The target is a phage tail assembly protein from Alphaproteobacteria, possibly a single domain of it.

Target sequence: MVLLSQPIERGEQVITKVQLREPRAGEMRGLSMVDVAKLDTDALVKLLPRISNPPLLAQEIEALRSCDLFALATEIANFLLPEGTRPESLPI

Starting nanobody, numbered sequentially along the chain: EVQLVESGGGLVQAGGSLRLFCAASGFTDTDGPMAWLRQAPGKRREWVALINAGGSTNYADSVKDRFTISRDNAKNTVSLQMNSLKPEDTAIYFCARTYSGFGFLWGQGTQVTVSS

Predicted complex (target, then binder):
């Protein structure tokens, strides 16, 4: 459960918290497992609508504050990365 | 190559304080958001604190008023001052930052152990 620092307003509906579930194979379809495991922002924008309750829209995800996106990314890391591991660093 | 290196962890008694540091190297920008997260053995990863480029901060409720995140953009460092530490704060603490187009990169972590 992620409590949003800035609620999402959807007309009269106000979303203050988001529950994520572990993605199933169908929800990963069309996504790179490497990009999701790296917590790639574009991959997260595609995954979050499929696993969030209430379901978030892509435009709402793209408008999240950095702290809210980071909180959601941390939850996804808990589902997908082995305990005690981190996303792989990229060389420059 | 890009790296995040945490330091400042250790053993401390409950009620005590520690200051963690994170040094970033190899990054071509110096002004993205930076954050801390933690993981205790057998527990889920927990978001702790974030500081934006402009200096605004956010904290998880569990650490609010006890922890303070700060950054030095010139040195590309972020720190976490941890006061009034509790045994439940025992964890590996990871520094993280956004990396344009690639999501969040984490360091290797620094162990904080709070004894009762």
């Amino acid at each position: 459960m992620v409590l949003l620092s800035q609620p999402i307003e959807r007309g009269e509906q106000v979303i203050t918290k988001v529950q994520l579930r572990e993605p199933r194979a169908g929800e990963m379809r069309g996504l790179s497992m490497v990009d999701v495991a790296k917590l790639d922002t574009d991959a997260l924008v595609k995954l979050l609508p499929r696993i969030s309750n209430p379901p978030l829209l892509a435009q709402e995800i793209e408008a999240l504050r950095s702290c809210d996106l980071f909180a959601l990314a941390t939850e996804i890391a808990n589902f997908l990365l082995p305990e005690g591991t981190r996303p792989e660093s990229l060389p420059i | 190559e890009v790296q995040l290196v945490e330091s400042g962890g250790g053993l401390v008694q409950a009620g005590g304080s520690l200051r963690l540091f994170c040094a970033a190297s190899g990054f071509t920008d110096t002004d993205g958001p930076m954050a801390w997260l933690r993981q205790a053995p057998g527990k889920r990863r927990e978001w702790v604190a974030l500081i934006n480029a402009g200096g605004s901060t956010n904290y998880a409720d569990s650490v609010k008023d006890r922890f303070t995140i700060s950054r030095d953009n010139a040195k590309n460092t972020v720190s976490l001052q941890m006061n009034s530490l509790k045994p439940e704060d025992t964890a590996i603490y990871f520094c993280a930052r956004t990396y344009s187009g690639f999501g969040f990169l984490w360091g290797q972590g620094t162990q904080v152990t709070v004894s009762s």

Every structure and binding outcome described here was predicted by computation, and none was measured.

## Round 1: position 96

Valine in place of the binder's Ala96 was predicted to strengthen binding, and became the baseline. Both residues packed against target Phe70 from CDR3, but the larger, branched valine probably covered the ring better. Binder Leu37 also gained contact with target Thr74, and binder Gln39 with target Glu83.

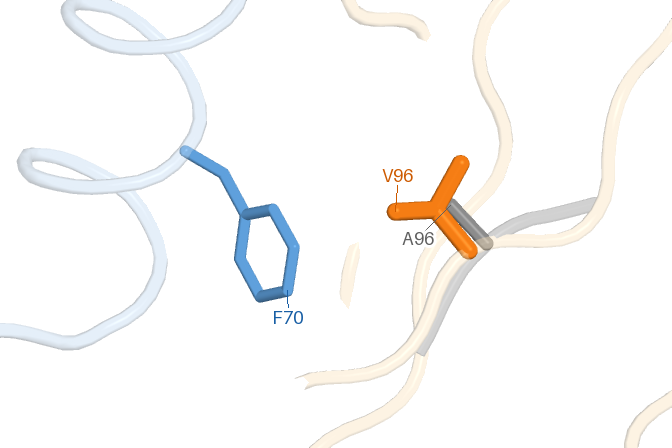
Valine in place of binder Ala96 beside target Phe70, with the old side chain gray, the new one orange and the target blue. Throughout, dashed lines are the polar contacts of just the one model drawn; the text counts only contacts that most of the models share.

## Round 2: positions 52, 97 and 101

With glutamine in place of Asn52, tyrosine in place of Arg97 and threonine in place of Gly101, the binder ranked far worse. No reliable binding arrangement was found. The original residues had only grazed the target (Arg65 and Ser66, Phe70, and Asp40, respectively), so their contacts did not explain the drop.

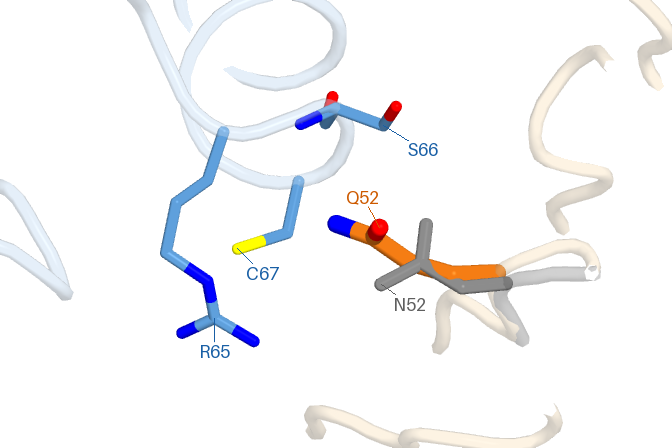
Glutamine in place of binder Asn52, overlaid on the earlier pose near target Arg65, Ser66 and Cys67.

## Round 3: positions 35 and 102

Phenylalanine in place of Ala35 and tyrosine in place of Phe102 lowered the binder's predicted affinity and left its placement uncertain. Ala35 had packed against target Phe70, where a bulky ring may not have fitted. Phe102 had only brushed target Lys38 and Asp40, although its edit could also have contributed.

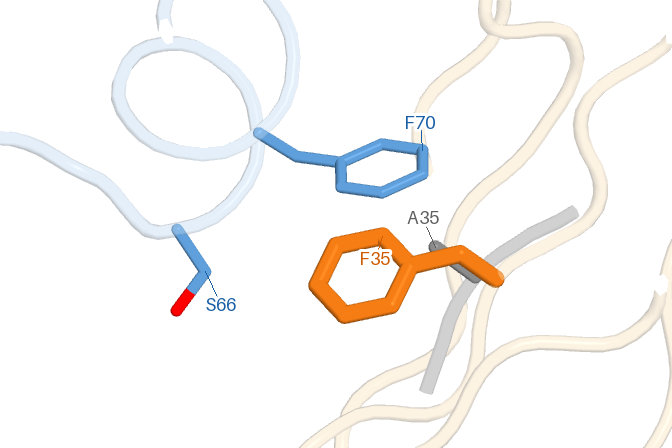
Phenylalanine in place of binder Ala35, with target Ser66 and Phe70.

## Round 4: positions 100 and 104

Arginine in place of Ser100 and glutamine in place of Phe104 gave what was expected to be a stronger binder, and both were kept. Gln104 retained the backbone-to-backbone hydrogen bond with target Lys38 and the packing on Leu39 and Phe70, but gave up Leu69 and Ala73. Neither residue at 100 held a steady contact.

Elsewhere, binder Pro33 reached target Phe70 and binder Phe94 reached target Arg86, while binder Gln39 lost target Glu83 and Gly84. These mixed changes offered no clear reason for the gain.

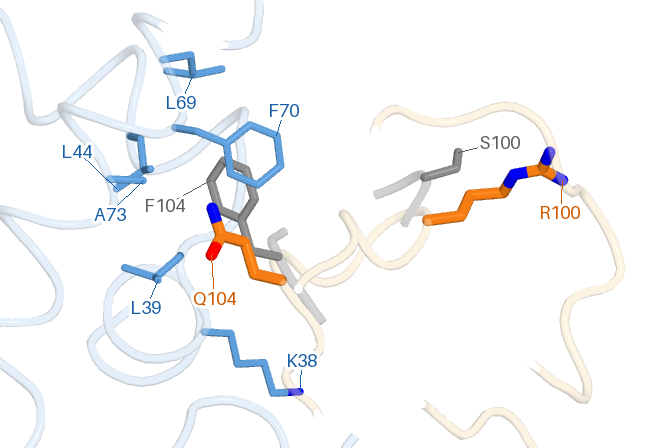
Glutamine in place of binder Phe104 and arginine in place of Ser100, with target Lys38, Leu39, Leu69, Phe70 and Ala73.

## Round 5: positions 33, 98 and 99

Predicted affinity was far lower with valine in place of the binder's Pro33, tyrosine in place of Thr98 and leucine in place of Tyr99. The complex could not be modelled with confidence. Pro33 had rested on target Ser66 and Phe70, Thr98 had skimmed Thr41 and Phe70, and Tyr99 had no stable partner. Crowding by tyrosine near target Phe70 was one possible cause.

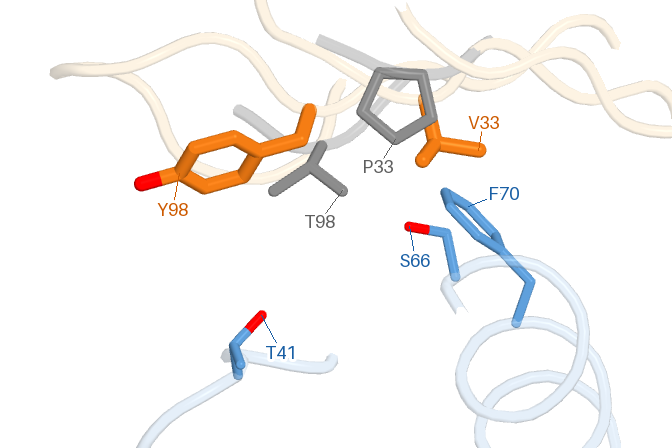
Tyrosine in place of binder Thr98 and valine in place of Pro33, overlaid on the earlier pose with target Thr41, Ser66 and Phe70.

## Round 6: positions 96 and 104

Alanine in place of Val96 and phenylalanine in place of Gln104, both returns to the binder's starting residues, were predicted to weaken binding. Ala96 scarcely reached target Phe70. Phe104 regained target Leu69 and Ala73 but lacked the backbone bond to Lys38. Binder Arg45 gained a hydrogen bond to target Asn78, and binder Phe94 lost target Arg86. The extra aromatic packing apparently did not offset the losses, and the baseline stood.

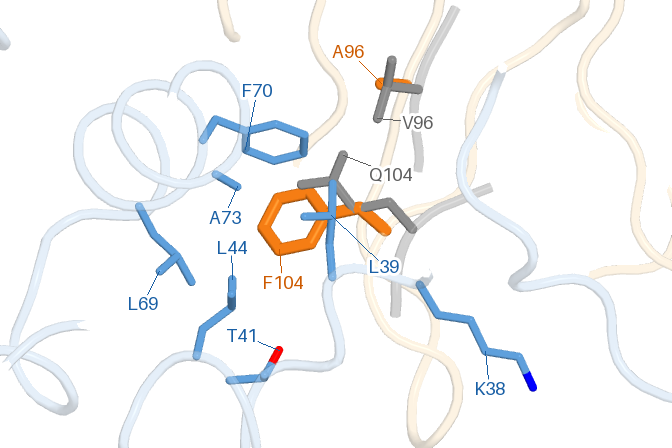
Phenylalanine in place of binder Gln104 and alanine in place of Val96, with target Lys38, Leu39, Leu69, Phe70 and Ala73.

## Round 7: position 103

Histidine in place of the binder's Gly103 ranked worse. Glycine had lightly touched target Lys38, Leu39 and Asp40, whereas histidine packed on Asp40. New hydrogen bonds joined binder Phe102 to target Thr41 and binder Gln39 to target Gly84. Added contacts could not explain a decline; CDR3 may have depended on glycine's backbone freedom here.

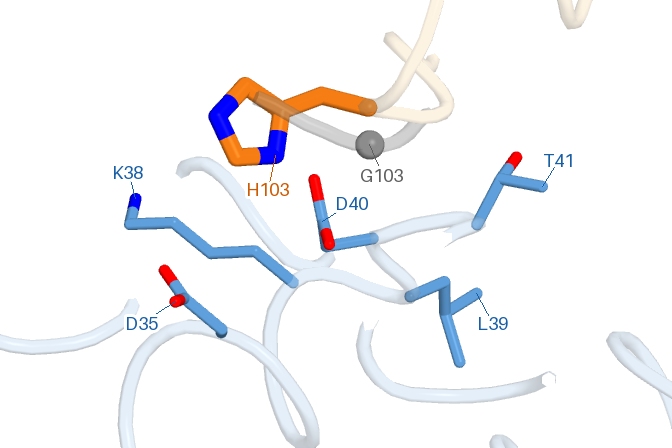
Histidine in place of binder Gly103, with target Lys38, Leu39, Asp40 and Thr41.

## Round 8: positions 35, 98 and 104

A variant with phenylalanine in place of Ala35, leucine in place of Thr98 and valine in place of Gln104 was expected to be a much weaker binder. It had no dependable pose. All three binder positions had bordered target Phe70, so the edits may have spoiled the fit around that ring, though none was isolated.

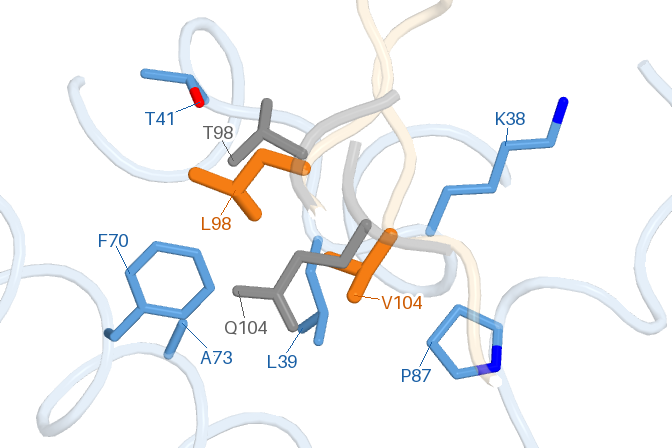
Valine in place of binder Gln104 and leucine in place of Thr98, overlaid on the earlier pose with target Lys38, Leu39, Thr41 and Phe70.

## Round 9: positions 33, 102 and 105

Isoleucine in place of Pro33, histidine in place of Phe102 and phenylalanine in place of Leu105 raised the binder's predicted affinity, and all entered the baseline. Ile33 touched target Ser66 and Phe70 more lightly than proline had. His102 still only brushed target Lys38 and Asp40, and Phe105 packed on target Glu88 as leucine had. Binder Trp106 gained target Leu81, while binder Phe94 lost target Arg86. The new hydrophobic contact may have helped, but no single edit could be credited.

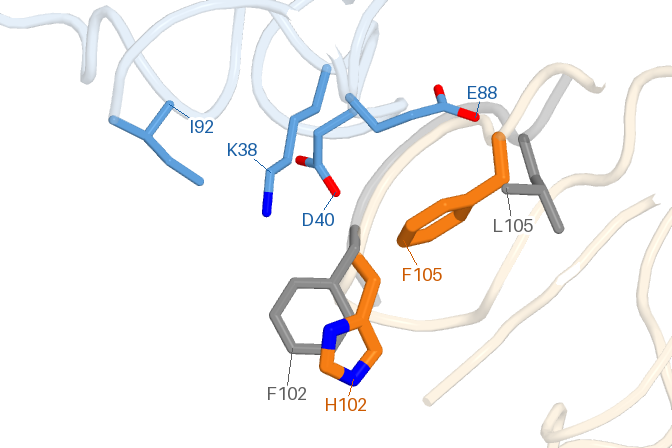
Histidine in place of binder Phe102 and phenylalanine in place of Leu105, with target Lys38, Asp40, Glu88 and Ile92.

## Round 10: positions 58 and 98

Serine in place of both Asn58 and Thr98 was predicted to weaken binding greatly. The binder no longer settled convincingly on the target. Asn58 had packed on target Cys67 and Thr98 had grazed target Phe70, modest contacts that hardly accounted for so large a change.

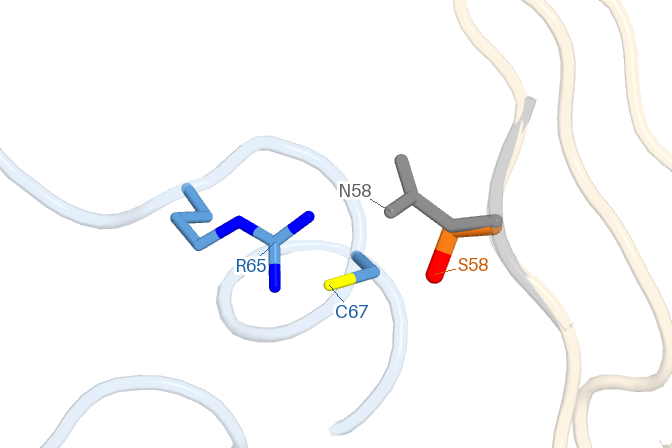
Serine in place of binder Asn58, overlaid on the earlier pose with target Arg65 and Cys67.

## Round 11: positions 35 and 105

The binder ranked far worse with isoleucine in place of both Ala35 and Phe105. Its placement became unreliable. Ala35 had lain against target Phe70, and Phe105 against target Glu88. Along with the phenylalanine variants, this suggested little room at position 35, although that site was never edited alone.

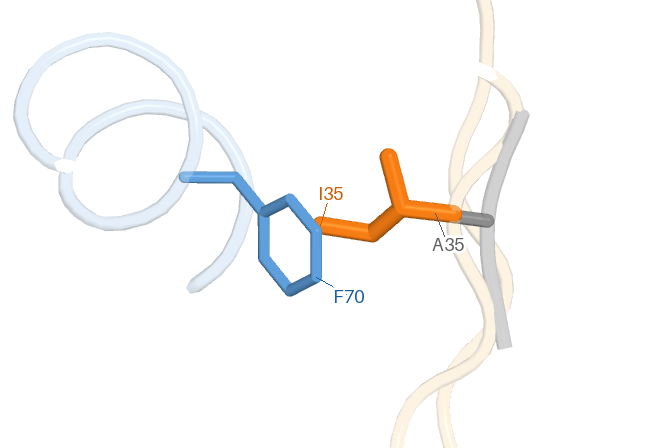
Isoleucine in place of binder Ala35, overlaid on the earlier pose with target Phe70.

## Round 12: positions 50 and 58

Serine in place of the binder's Leu50 and isoleucine in place of Asn58 sharply lowered predicted affinity. No trustworthy complex emerged. Both original CDR2 residues had packed on target Cys67, and small, polar serine probably could not supply leucine's hydrophobic surface.

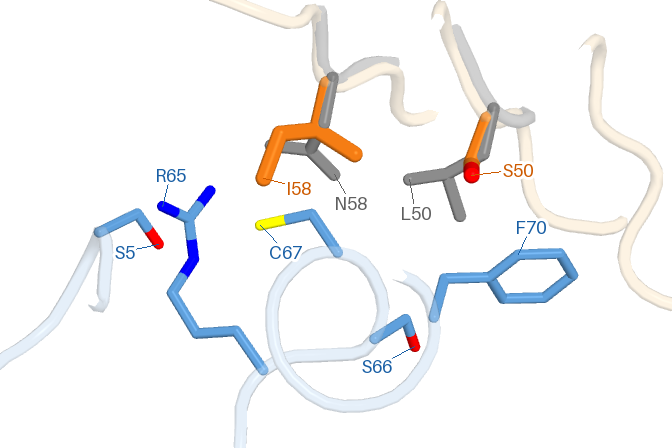
Isoleucine in place of binder Asn58 and serine in place of Leu50, overlaid on the earlier pose with target Arg65, Ser66, Cys67 and Phe70.

## Round 13: positions 58, 103 and 105

Serine in place of Asn58, with aspartate in place of both Gly103 and Phe105, was expected to make a far weaker binder. The pose was unresolved. Asn58 had touched target Cys67, while Gly103 had lain near target Asp40 and Phe105 on target Glu88. The new negative charges may have been repelled by those acidic residues.

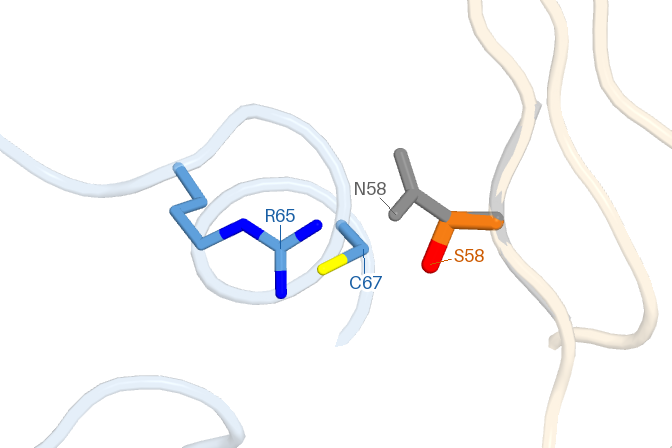
Serine in place of binder Asn58, superimposed on the earlier pose beside target Arg65 and Cys67.

## Round 14: position 31

Asparagine in place of the binder's Asp31 ranked far worse. No credible pose remained, even though this CDR1 residue had made no steady contact with the target. The contacts gave no explanation.

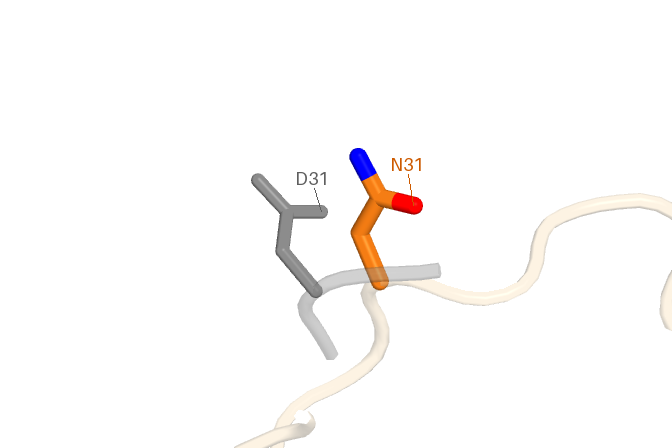
Asparagine in place of binder Asp31, with no target residue close enough to draw.

## Round 15: positions 50, 58 and 98

Lysine in place of the binder's Leu50, histidine in place of Asn58 and serine in place of Thr98 gave a much lower predicted affinity. The binding arrangement was again uncertain. Leu50 and Asn58 had covered target Cys67, and Thr98 had skimmed target Phe70. A charged lysine may have suited this largely nonpolar patch poorly.

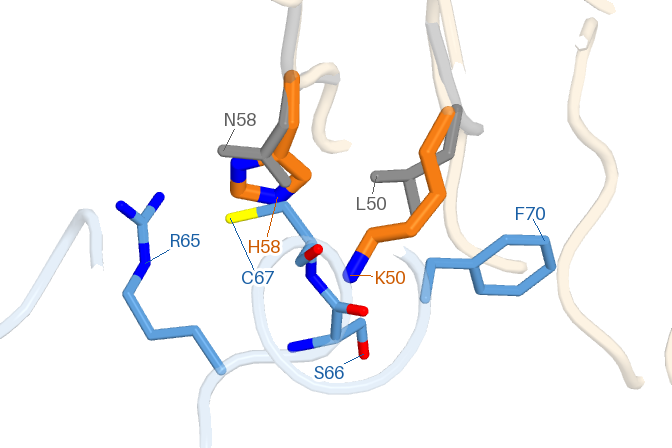
Lysine in place of binder Leu50 and histidine in place of Asn58, overlaid on the earlier pose with target Arg65, Ser66, Cys67 and Phe70.

## Round 16: positions 50 and 103

Tryptophan in place of Leu50 and asparagine in place of Gly103 were predicted to weaken binding severely. The binder could not be placed reliably. Tryptophan may have been too large for leucine's spot against target Cys67, or asparagine may have constrained the loop beside target Lys38, Leu39 and Asp40.

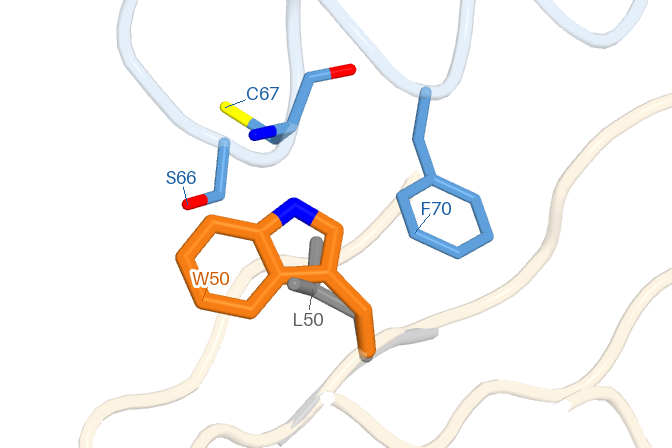
Tryptophan in place of binder Leu50, overlaid on the earlier pose with target Ser66, Cys67 and Phe70.

## Round 17: positions 103 and 105

With serine in place of Gly103 and leucine in place of Phe105, the binder ranked far worse. Ser103 formed hydrogen bonds to target Leu39 and Thr41, where glycine had made only light contact, but Leu105 loosened the packing on target Glu88. Binder Gly101, His102 and Gln104 gained contacts with target Thr41, Lys38 and Phe70, respectively.

However, binder Gln104 lost its backbone bond to target Lys38, and binder Trp106 lost target Leu81. CDR3 seemed to have shifted into a less favorable alignment despite its new hydrogen bonds.

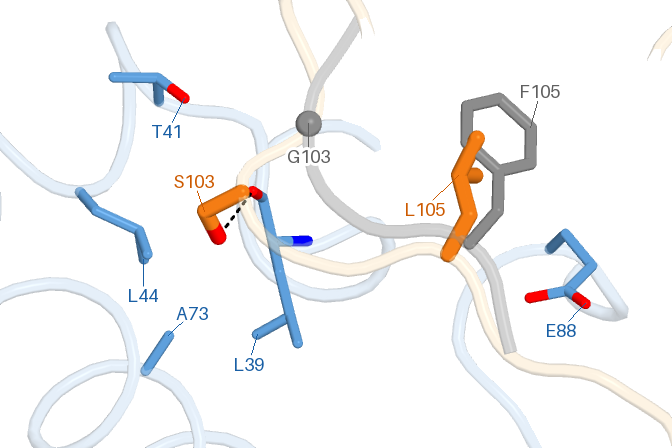
Serine in place of binder Gly103 and leucine in place of Phe105, with the old binder overlaid on the new pose near target Leu39, Thr41 and Glu88.

## Round 18: positions 54, 58 and 99

Predicted affinity was higher with glutamate in place of the binder's Gly54, serine in place of Asn58 and isoleucine in place of Tyr99, and this became the baseline. Ser58 kept the packing on target Cys67 and added a hydrogen bond to Arg65, while binder Leu50 lost Cys67. Ile99 newly grazed target Asp40, and position 54 still had no steady partner. The Arg65 bond may have helped, but Ser58 had also appeared in rounds 10 and 13, so its value seemed to depend on the accompanying edits.

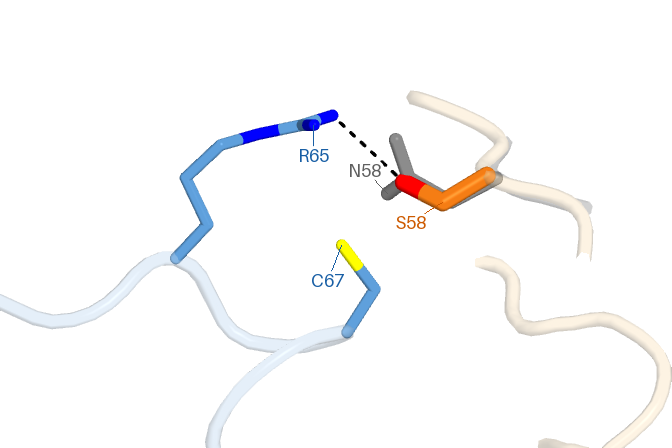
Serine in place of binder Asn58, with target Arg65 and Cys67.

## Round 19: positions 31 and 98

Asparagine in place of Asp31 and serine in place of Thr98 gave what was expected to be a stronger binder, and both were kept. Position 31 still made no steady contact, and Ser98 brushed target Thr41 without reaching Phe70 as threonine had. These small differences did not explain the gain. Both edits had been in far lower-ranked variants of the previous baseline, suggesting that their effects depended on the surrounding sequence.

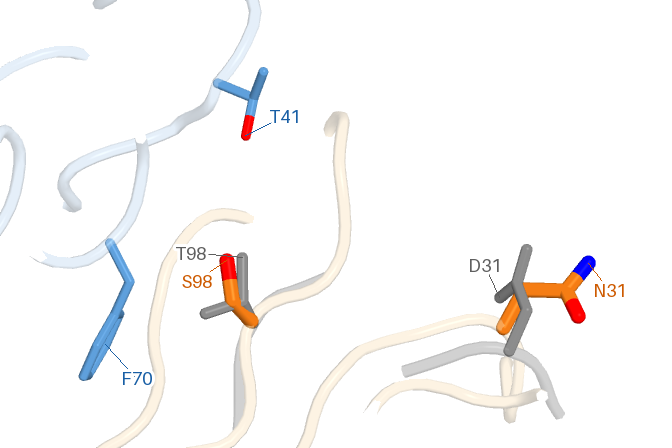
Serine in place of binder Thr98 and asparagine in place of Asp31, with target Thr41 and Phe70.

## What the predictions favor

The round 19 design was the best overall, with a confidently modelled interface and a far higher predicted affinity than the starting nanobody.

Final sequence: EVQLVESGGGLVQAGGSLRLFCAASGFTDTNGIMAWLRQAPGKRREWVALINAEGSTSYADSVKDRFTISRDNAKNTVSLQMNSLKPEDTAIYFCVRSIRGHGQFWGQGTQVTVSS

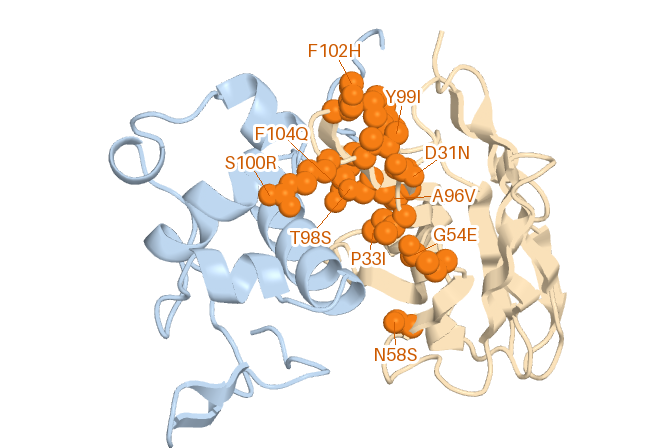
The final complex, with the target pale blue, the binder pale orange and side chains that differ from the start as orange spheres.

The predictions favored a close, mostly nonpolar fit around the target's helical Phe70, supplied by binder Ala35, Trp47, Leu50, Val96 and Gln104. Valine at 96 was the only improvement isolated as a single edit. At the edge of this patch, binder Ser58 packed on target Cys67 and hydrogen-bonded to Arg65.

Target Lys38 and Asp40 were held through the binder's backbone, by Gln104 and by residues 101 to 103, respectively. Binder Arg100, without a steady partner when introduced, ended up in salt bridges with target Asp42 and Glu62, consistent with a preference for positive charge there.

The unedited framework carried much of the remaining interface. Binder Arg44 formed a salt bridge with target Glu75, binder Arg45 hydrogen-bonded to target Asn78 and the backbone of Leu81, Pro82 and Thr85, and binder Trp106 packed on target Ala77, Leu81, Arg86 and Pro87. Nearby, binder Phe105 rested on target Ser89, and binder Val2 and Phe27 on target Ile92.

The predictions argued against replacing the binder's Gly103, even when doing so added hydrogen bonds. Less firmly, because these edits always came with others, they disfavored bulk at 35 or 98, serine, lysine or tryptophan in place of Leu50, and aliphatic or acidic residues in place of Phe105.